# Side-chain changes at a nanobody interface with FKBP1A

Target, the peptidyl-prolyl cis-trans isomerase FKBP1A: MGVQVETISSGDGRTFPKRGQTCVVHYTGMLEDGKKFDSSRDRNKPFKFTLGKQEVIRGWEEGVAQMSVGQRAKLIISPDYAYGATGHPGIIPPHATLVFDVELLKLE

Starting nanobody (VHH): DVQLQESGGGLVQAGGSLRLSCAASGSLSDFAYVGWWRQAPGKEREFVARISYDGSTLLADSVKGRFTISIDSAENTLALQMNRLKPEDTAVYYCFAFIMKDYWGQGTQVTVSS

The two are predicted to dock like this:
Amino acid sequence: MGVQVETISSGDGRTFPKRGQTCVVHYTGMLEDGKKFDSSRDRNKPFKFTLGKQEVIRGWEEGVAQMSVGQRAKLIISPDYAYGATGHPGIIPPHATLVFDVELLKLE
Amino acid sequence: DVQLQESGGGLVQAGGSLRLSCAASGSLSDFAYVGWWRQAPGKEREFVARISYDGSTLLADSVKGRFTISIDSAENTLALQMNRLKPEDTAVYYCFAFIMKDYWGQGTQVTVSS
């Protein structure tokens, strides 16, 4: 339950996001069966969010906080840490477990 | 701060047409999905149409064949062309953009008279 963080490629192991910092990431979001629903890489533009401002789902708030700069990781996020029972019609089905491939590029 | 501004709503007779527009602060290409929802009085809001980041479209069954969703890249606007309008299409229409979370406009009223 919650979020699992599985490292794909190590970061620096010492620079972790703090509440109030802007995280700059690339990500690919997938349903549990591997179907992609979004990717910042496809848009060729990193995504930015400020940790602790609830700009992202809870699984990202908790998962990205565990990543160091330069790390690429798979975040496996249960529905209650994502879009819940409702999902997002036309995008995310109800009760969806999500898998994100996230790379923490830098903090600002 | 994502800002969305709808325009083009109004009163139209049944069978008529209306074109809604939505302008965004920043590029519409920065969002994973953009689209339209609507809410009729006393009802829950309902999905109308969306365009995904890869250009694919999805329309609700109730509007297929009558509504068309498009992006004008040169003007950076999202549009909803609504043809053969019915009184049942009367609602406040909301532009939405989605990247991790929803961002909503304030809505524009569409009223279809019989």
């Amino acid at each position: 339950m919650g979020v699992q963080v599985e490292t794909i490629s190590s970061g620096d192991g010492r620079t972790f996001p703090k509440r109030g910092q802007t995280c700059v990431v690339h990500y690919t979001g997938m349903l549990e069966d591997g179907k992609k629903f979004d990717s910042s890489r496809d848009r060729n533009k990193p995504f930015k969010f400020t940790l602790g401002k609830q700009e992202v789902i809870r699984g990202w708030e908790e998962g990205v906080a565990q990543m160091s700069v330069g790390q690429r990781a798979k975040l496996i996020i249960s529905p209650d840490y994502a879009y819940g029972a409702t999902g997002h019609p036309g995008i995310i089905p109800p009760h969806a477990t999500l898998v994100f491939d996230v790379e923490l590029l830098k903090l600002e | 701060d994502v800002q969305l501004q709808e325009s083009g709503g109004g009163l139209v007779q049944a069978g008529g047409s209306l074109r809604l527009s939505c302008a965004a602060s920043g590029s519409l290409s920065d969002f994973a999905y953009v689209g339209w929802w609507r809410q009729a009085p006393g009802k829950e809001r309902e999905f109308v149409a969306r365009i995904s980041y890869d250009g694919s479209t999805l329309l609700a069954d109730s509007v297929k064949g009558r509504f068309t969703i498009s992006i004008d890249s040169a003007e950076n606007t999202l549009a909803l062309q609504m043809n053969r309008l019915k009184p049942e299409d009367t609602a406040v229409y909301y532009c939405f953009a989605f990247i991790m979370k929803d961002y909503w406009g304030q809505g524009t009223q569409v009223t279809v008279s019989s």

The target site comprised a hydrophobic pocket (Tyr27, Phe47, Val56, Ile57, Trp60, Phe100), a charged edge (Asp38, Asp42, Arg43, Lys45) and a loop running from His88 to Ile91. Numbering is sequential along each chain and follows no antibody scheme.

All structures and binding effects described here were computed, not observed. Each round changed the best design so far, the incumbent, and was compared with it.

## The pocket and its rim

Round 1 changed methionine 100 to arginine in CDR3, and the binder was predicted to grip far more loosely than the incumbent. Met100 had rested against target Phe47, Val56, Ile57, Trp60 and Phe100, with its backbone hydrogen-bonded to target Tyr83. The variant could not be placed reliably, plausibly because this nonpolar pocket offers little to offset burying a charge.

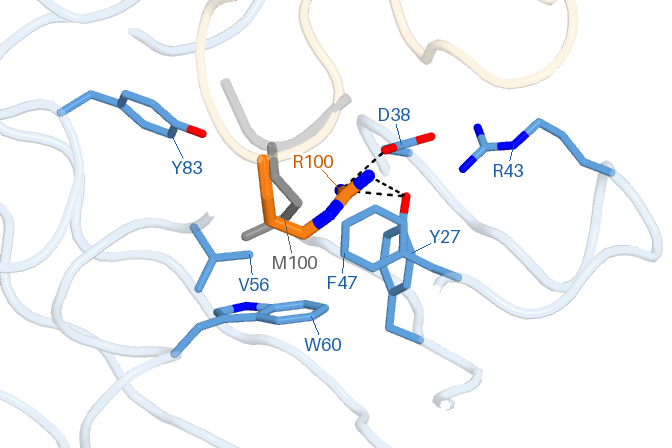
Methionine 100 to arginine near target Phe47, Val56 and Trp60, with the old side chain gray, the new one orange and target residues blue. Each close-up shows one of several predicted models, with close polar atoms joined by dashes; the discussion ignores those that don't recur across predictions.

In round 2, predicted binding after changing arginine 50 to tyrosine in CDR2 was worse than the incumbent's. Tyrosine kept the hydrogen bond to the backbone of target Gly90 and added packing against target Gly90 and Ile91, while binder Tyr53 lost contact with target Arg43. The local contacts did not explain the decline.

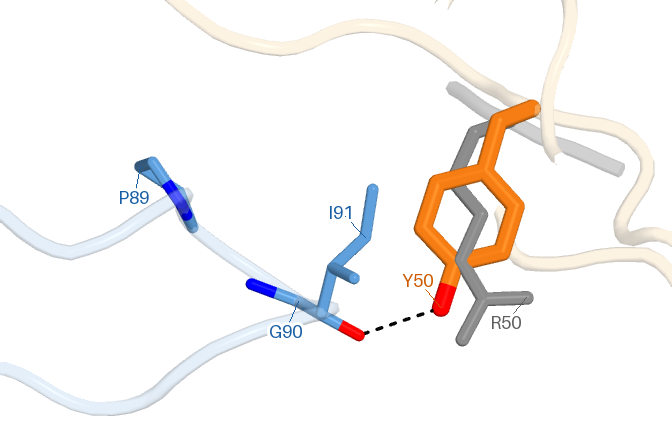
Arginine 50 to tyrosine, with target Pro89, Gly90 and Ile91.

As a result of changing tyrosine 33 to phenylalanine in CDR1, computed affinity decreased in round 3. The ring still lay against target Phe37 and Ile91, but the hydrogen bond to the Phe37 backbone disappeared, as did binder Tyr53's contact with target Asp38. The hydroxyl probably helped anchor this side of the interface.

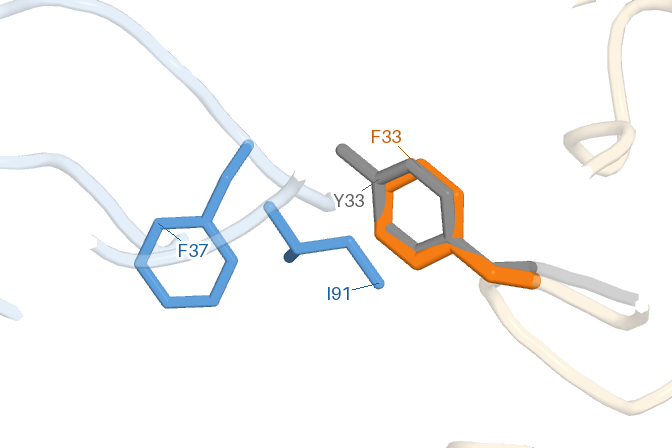
Tyrosine 33 to phenylalanine, with target Phe37 and Ile91.

Round 4 introduced aspartate 102 to lysine in CDR3, giving the target a looser predicted partner. Lysine touched target His88 but lacked aspartate's hydrogen bond to it, suggesting that an acceptor suited this position. Nearby packing also shifted, with binder Met100 losing target Phe100.

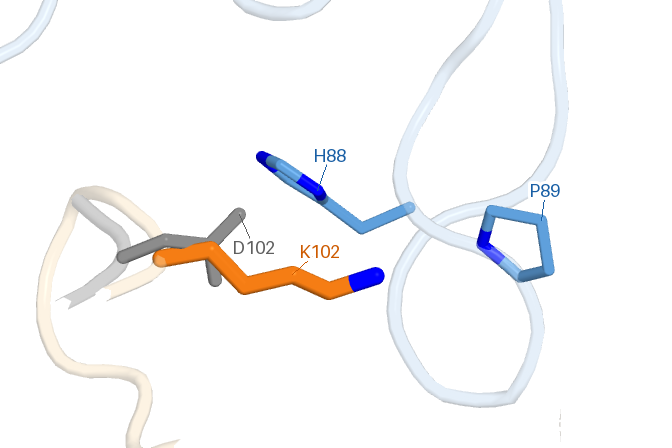
Aspartate 102 to lysine, with target His88 and Pro89.

Round 5 combined serine 29 to phenylalanine in CDR1 with isoleucine 99 to valine and methionine 100 to arginine in CDR3, and the modelled grip was far looser. Ser29 had grazed target Arg43, and Ile99 had leaned on target Phe47. No dependable structure emerged for comparison. Arg100 alone had produced the same result, so the other changes could not be judged.

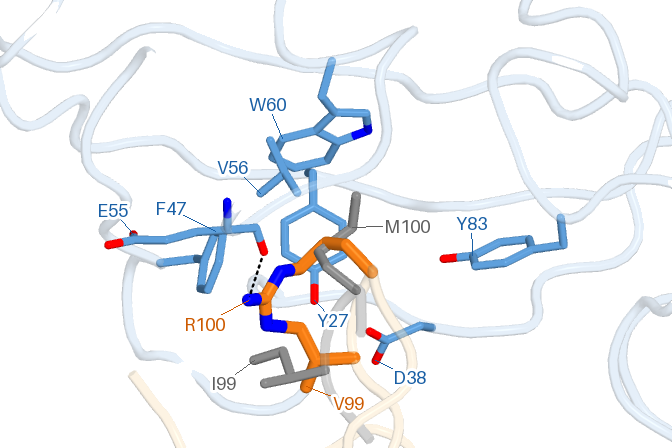
Methionine 100 to arginine and isoleucine 99 to valine, with target Phe47, Val56 and Trp60.

## CDR2 and the flanks of the pocket

In round 6, predicted binding after changing tyrosine 53 to histidine in CDR2 was better, and the variant replaced the starting design as incumbent. Tyrosine had contacted target Asp38, Asp42 and Arg43, whereas histidine kept only Arg43. The binder's framework Phe47 also gained contact with target Pro89. The smaller ring may have fitted the charged edge more comfortably.

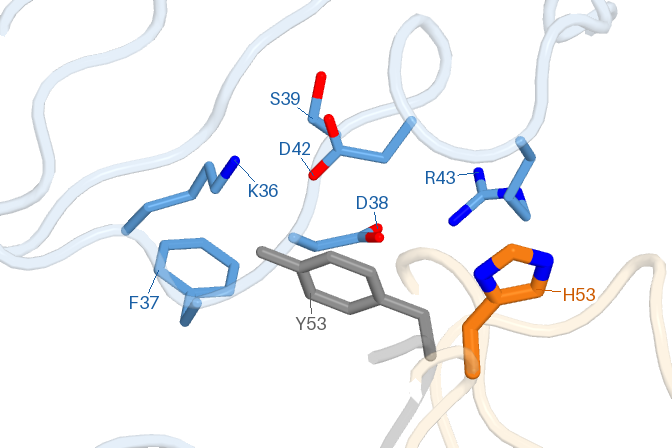
Tyrosine 53 to histidine, with target Asp38, Asp42 and Arg43.

Round 7 changed tyrosine 33 to isoleucine, arginine 50 to asparagine and, in CDR3, lysine 101 to arginine, and computed affinity fell sharply. Ile33 lacked the hydrogen bond to target Phe37, Asn50 bonded to the target backbone at Pro89 instead of Gly90, and Arg101 added a bond to the backbone of target Gln54. Earlier rounds made positions 33 and 50 plausible causes, but no change was isolated.

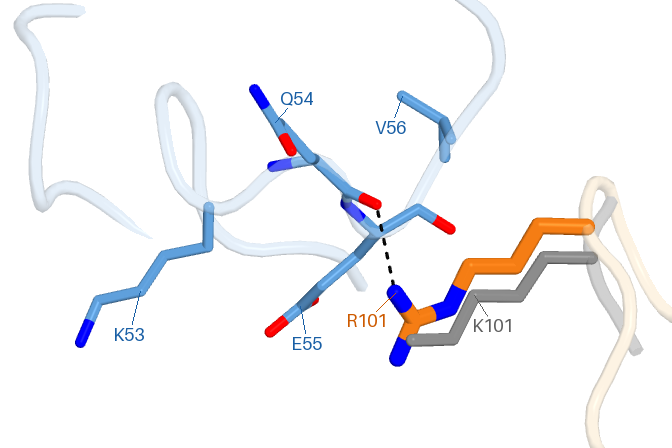
Lysine 101 to arginine, with target Gln54 and Glu55.

With phenylalanine 98 changed to serine in CDR3, round 8 gave the target a much looser predicted partner. The ring had nestled against target Tyr83, His88 and Ile91, while serine only brushed His88. Such a small polar side chain probably left that surface uncovered.

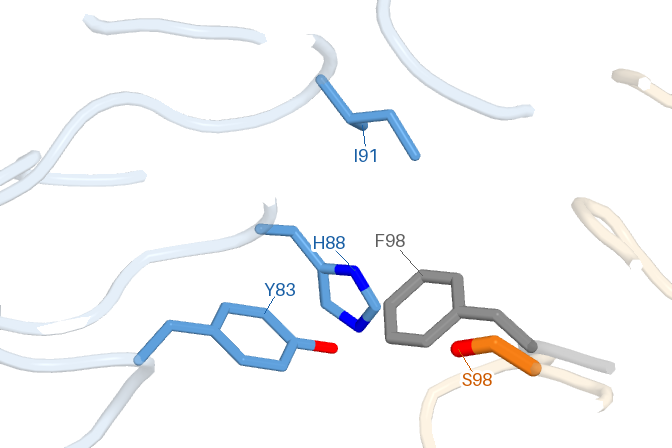
Phenylalanine 98 to serine, with target Tyr83, His88 and Ile91.

## The charged edge and the His88 loop

Once aspartate 30 was changed to isoleucine in CDR1 in round 9, the binder was predicted to grip far more loosely. Aspartate had lain against target Lys45 and formed a salt bridge with it, whereas isoleucine scarcely reached target Arg43 or Lys45. Lost charge pairing, lost packing or isoleucine's branching near the backbone could each have contributed, and this round did not separate them.

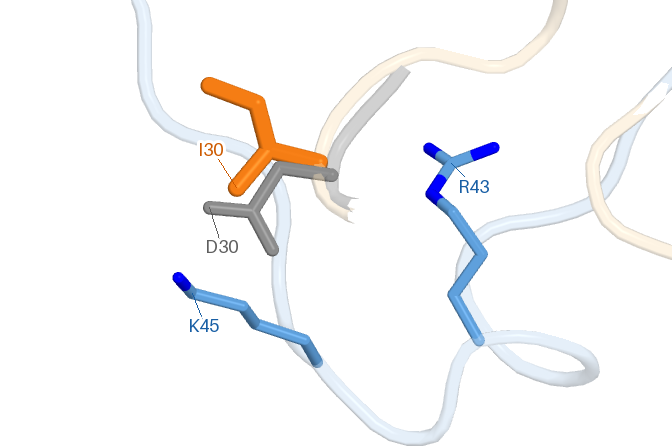
Aspartate 30 to isoleucine, with target Arg43 and Lys45.

In round 10, modelled binding after changing phenylalanine 98 to glutamate was far worse. Firm contact with target Tyr83, His88 and Ile91 gave way to glancing contact with target Arg43, Phe47 and His88, and binder Met100 lost its backbone bond to Tyr83. Like serine, glutamate apparently could not replace a large aromatic surface.

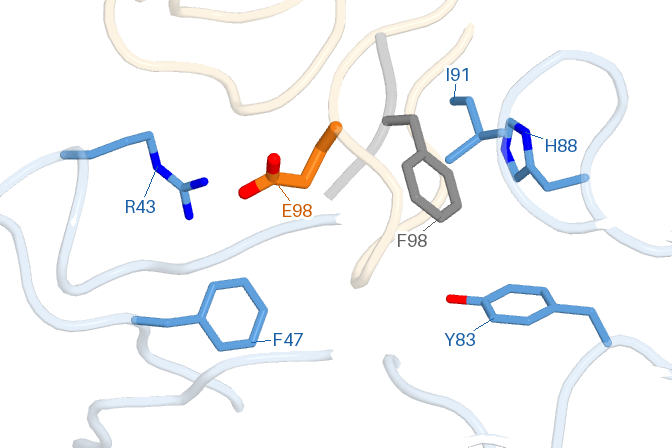
Phenylalanine 98 to glutamate, with target Arg43, Tyr83, His88 and Ile91.

As a result of changing arginine 50 to threonine, predicted affinity decreased in round 11. Threonine lost the bond to target Gly90 and made no lasting contact, probably being too short. Because tyrosine had kept that bond and also fared worse, the bond alone did not explain the preference for arginine.

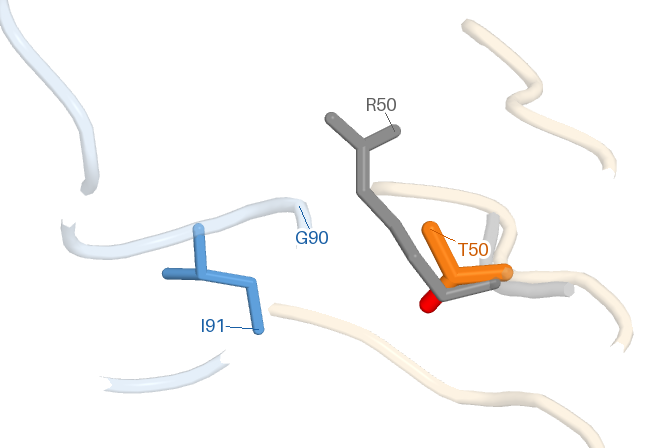
Arginine 50 to threonine, with target Gly90 and Ile91.

Round 12 introduced isoleucine 99 to glutamate, producing a tighter predicted partner that became the incumbent. Isoleucine had touched only target Phe47. Glutamate kept that contact and added a salt bridge with target Arg43 and a hydrogen bond to target Tyr27. These gains apparently outweighed the nearby negative charge of target Asp38 and the loss of binder Met100's contacts with target Val56 and Tyr83.

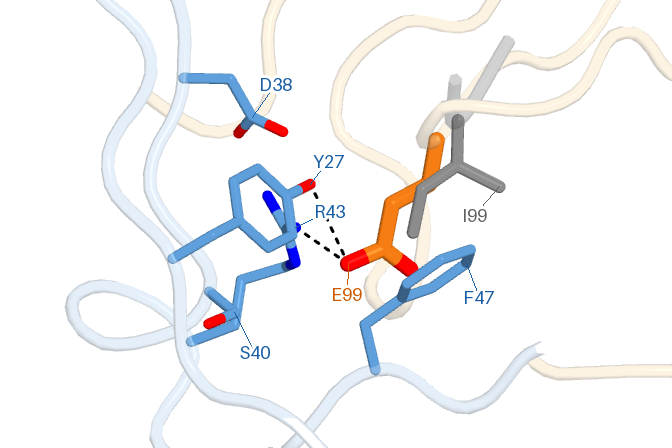
Isoleucine 99 to glutamate, with target Tyr27, Asp38, Arg43 and Phe47.

Once aspartate 102 was changed to glutamate in round 13, the modelled grip was far looser. Both residues touched target His88 and hydrogen-bonded to it, so the contacts did not account for the loss. The extra methylene may have been hard to accommodate.

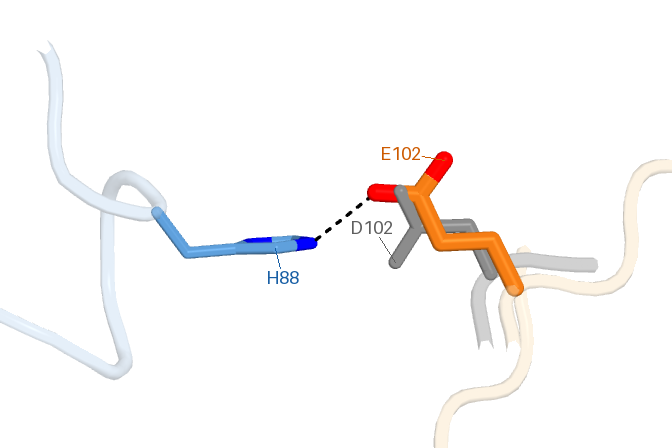
Aspartate 102 to glutamate, with target His88.

## Contacts across the CDR loops

Round 14 combined alanine 32 to serine in CDR1, histidine 53 to tyrosine and glutamate 99 to alanine. Predicted binding was on par with that of the incumbent, which was retained. Ala99 lost the salt bridge to target Arg43, and Tyr53 only skimmed the surface. Ser32 kept alanine's contact with target Asp38 and added hydrogen bonds to Asp38 and Arg43, possibly compensating.

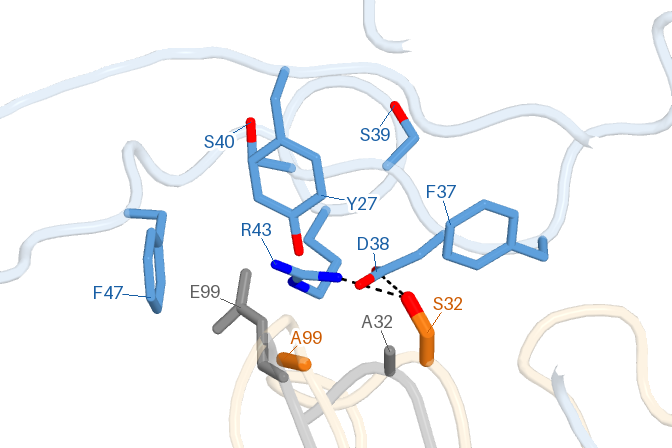
Glutamate 99 to alanine and alanine 32 to serine, with target Tyr27, Asp38 and Arg43.

Round 15 changed aspartate 30 to tyrosine, leucine 58 to histidine in CDR2 and phenylalanine 96 to tyrosine in CDR3, and computed affinity dropped steeply. Tyr30 still touched target Lys45 but formed no salt bridge, and His58 lost leucine's contact with target Gly90. Tyr96 turned a marginal contact with target His88 into a hydrogen bond. The decline could not be assigned to one change.

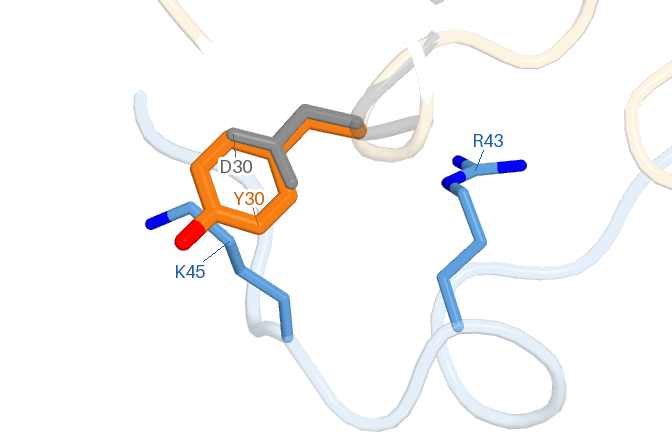
Aspartate 30 to tyrosine, with target Arg43 and Lys45.

Round 16 introduced aspartate 30 to glutamate, alanine 32 to lysine and methionine 100 to phenylalanine, giving a far looser predicted partner. The original residues had met target Lys45, target Asp38 and the pocket, respectively, but the new arrangement was too uncertain to interpret. Crowding by the long lysine or the rigid ring was possible, though neither was tested alone.

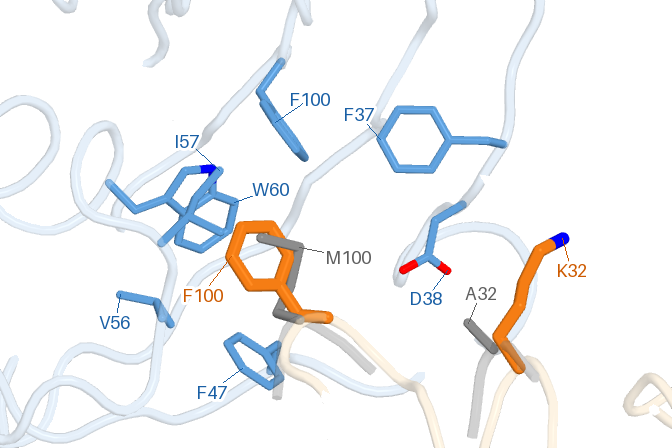
Methionine 100 to phenylalanine and alanine 32 to lysine, with target Asp38, Phe47 and Trp60.

Round 17 combined alanine 32 to glycine, phenylalanine 98 to tryptophan and lysine 101 to isoleucine. The binder was predicted to grip more tightly, and all three changes were carried forward. Trp98 kept target His88 and Ile91 and exchanged target Tyr83 for Phe37 and Asp38, while Gly32 largely withdrew from Asp38. Ile101 remained against target Phe47 and Glu55 without lysine's salt bridge to the latter, and binder Glu99 lost its hydrogen bond to target Tyr27 but also its unfavorable closeness to Asp38. Glycine may have made room for the larger ring, although the gain could be credited only to the set.

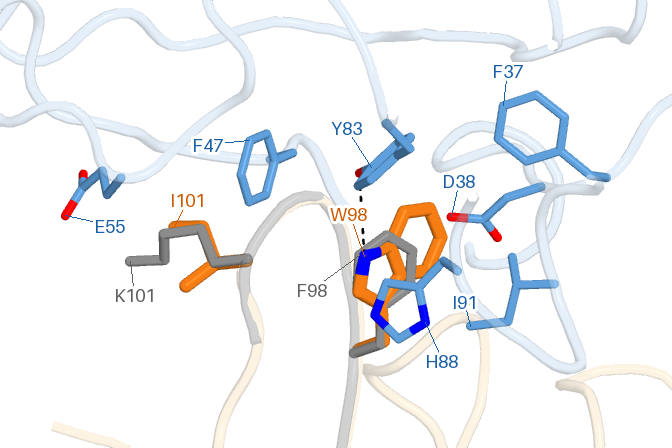
Phenylalanine 98 to tryptophan and lysine 101 to isoleucine, with target Phe37, Phe47, Glu55 and His88.

In round 18, predicted binding after changing aspartate 30 to leucine about matched that of the incumbent, which stayed in place. Leucine lost the salt bridge but preserved packing against target Lys45 and a backbone hydrogen bond to target Arg43. Isoleucine had lost that packing in an earlier design, so fit may have mattered more than charge here.

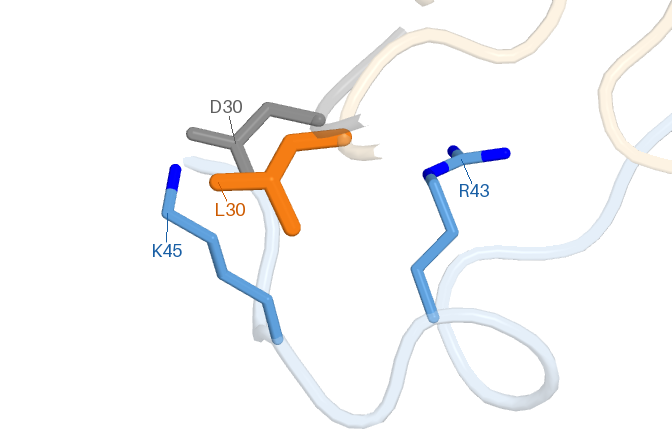
Aspartate 30 to leucine, with target Arg43 and Lys45.

## The whole interface

The best design came from round 17 and carried Gly32, His53, Trp98, Glu99 and Ile101. It was predicted to bind far better than the start, with a confidently modelled interface.

Final sequence: DVQLQESGGGLVQAGGSLRLSCAASGSLSDFGYVGWWRQAPGKEREFVARISHDGSTLLADSVKGRFTISIDSAENTLALQMNRLKPEDTAVYYCFAWEMIDYWGQGTQVTVSS

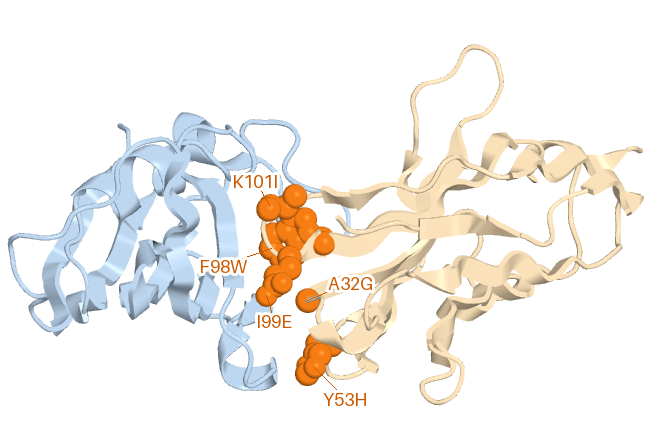
The final complex, with the target pale blue, the binder pale orange and side chains that differ from the start as orange spheres.

The predictions favored a binder that placed flexible, nonpolar Met100 in the pocket and a large aromatic residue at position 98 against target His88 and Ile91. Around these, they favored Tyr33 and Arg50 bonding to the target backbone, and the short Asp102 bonding to target His88. Near target Arg43, His53 and Glu99 each helped, although a combination containing Ser32 did about as well without them. Position 30 accepted aspartate or leucine against target Lys45, and position 32 accepted small residues.

The predictions argued against arginine in the pocket, serine or glutamate at binder position 98, isoleucine at 30, removing the Tyr33 hydroxyl, replacing Arg50, and lengthening Asp102 even with its charge preserved.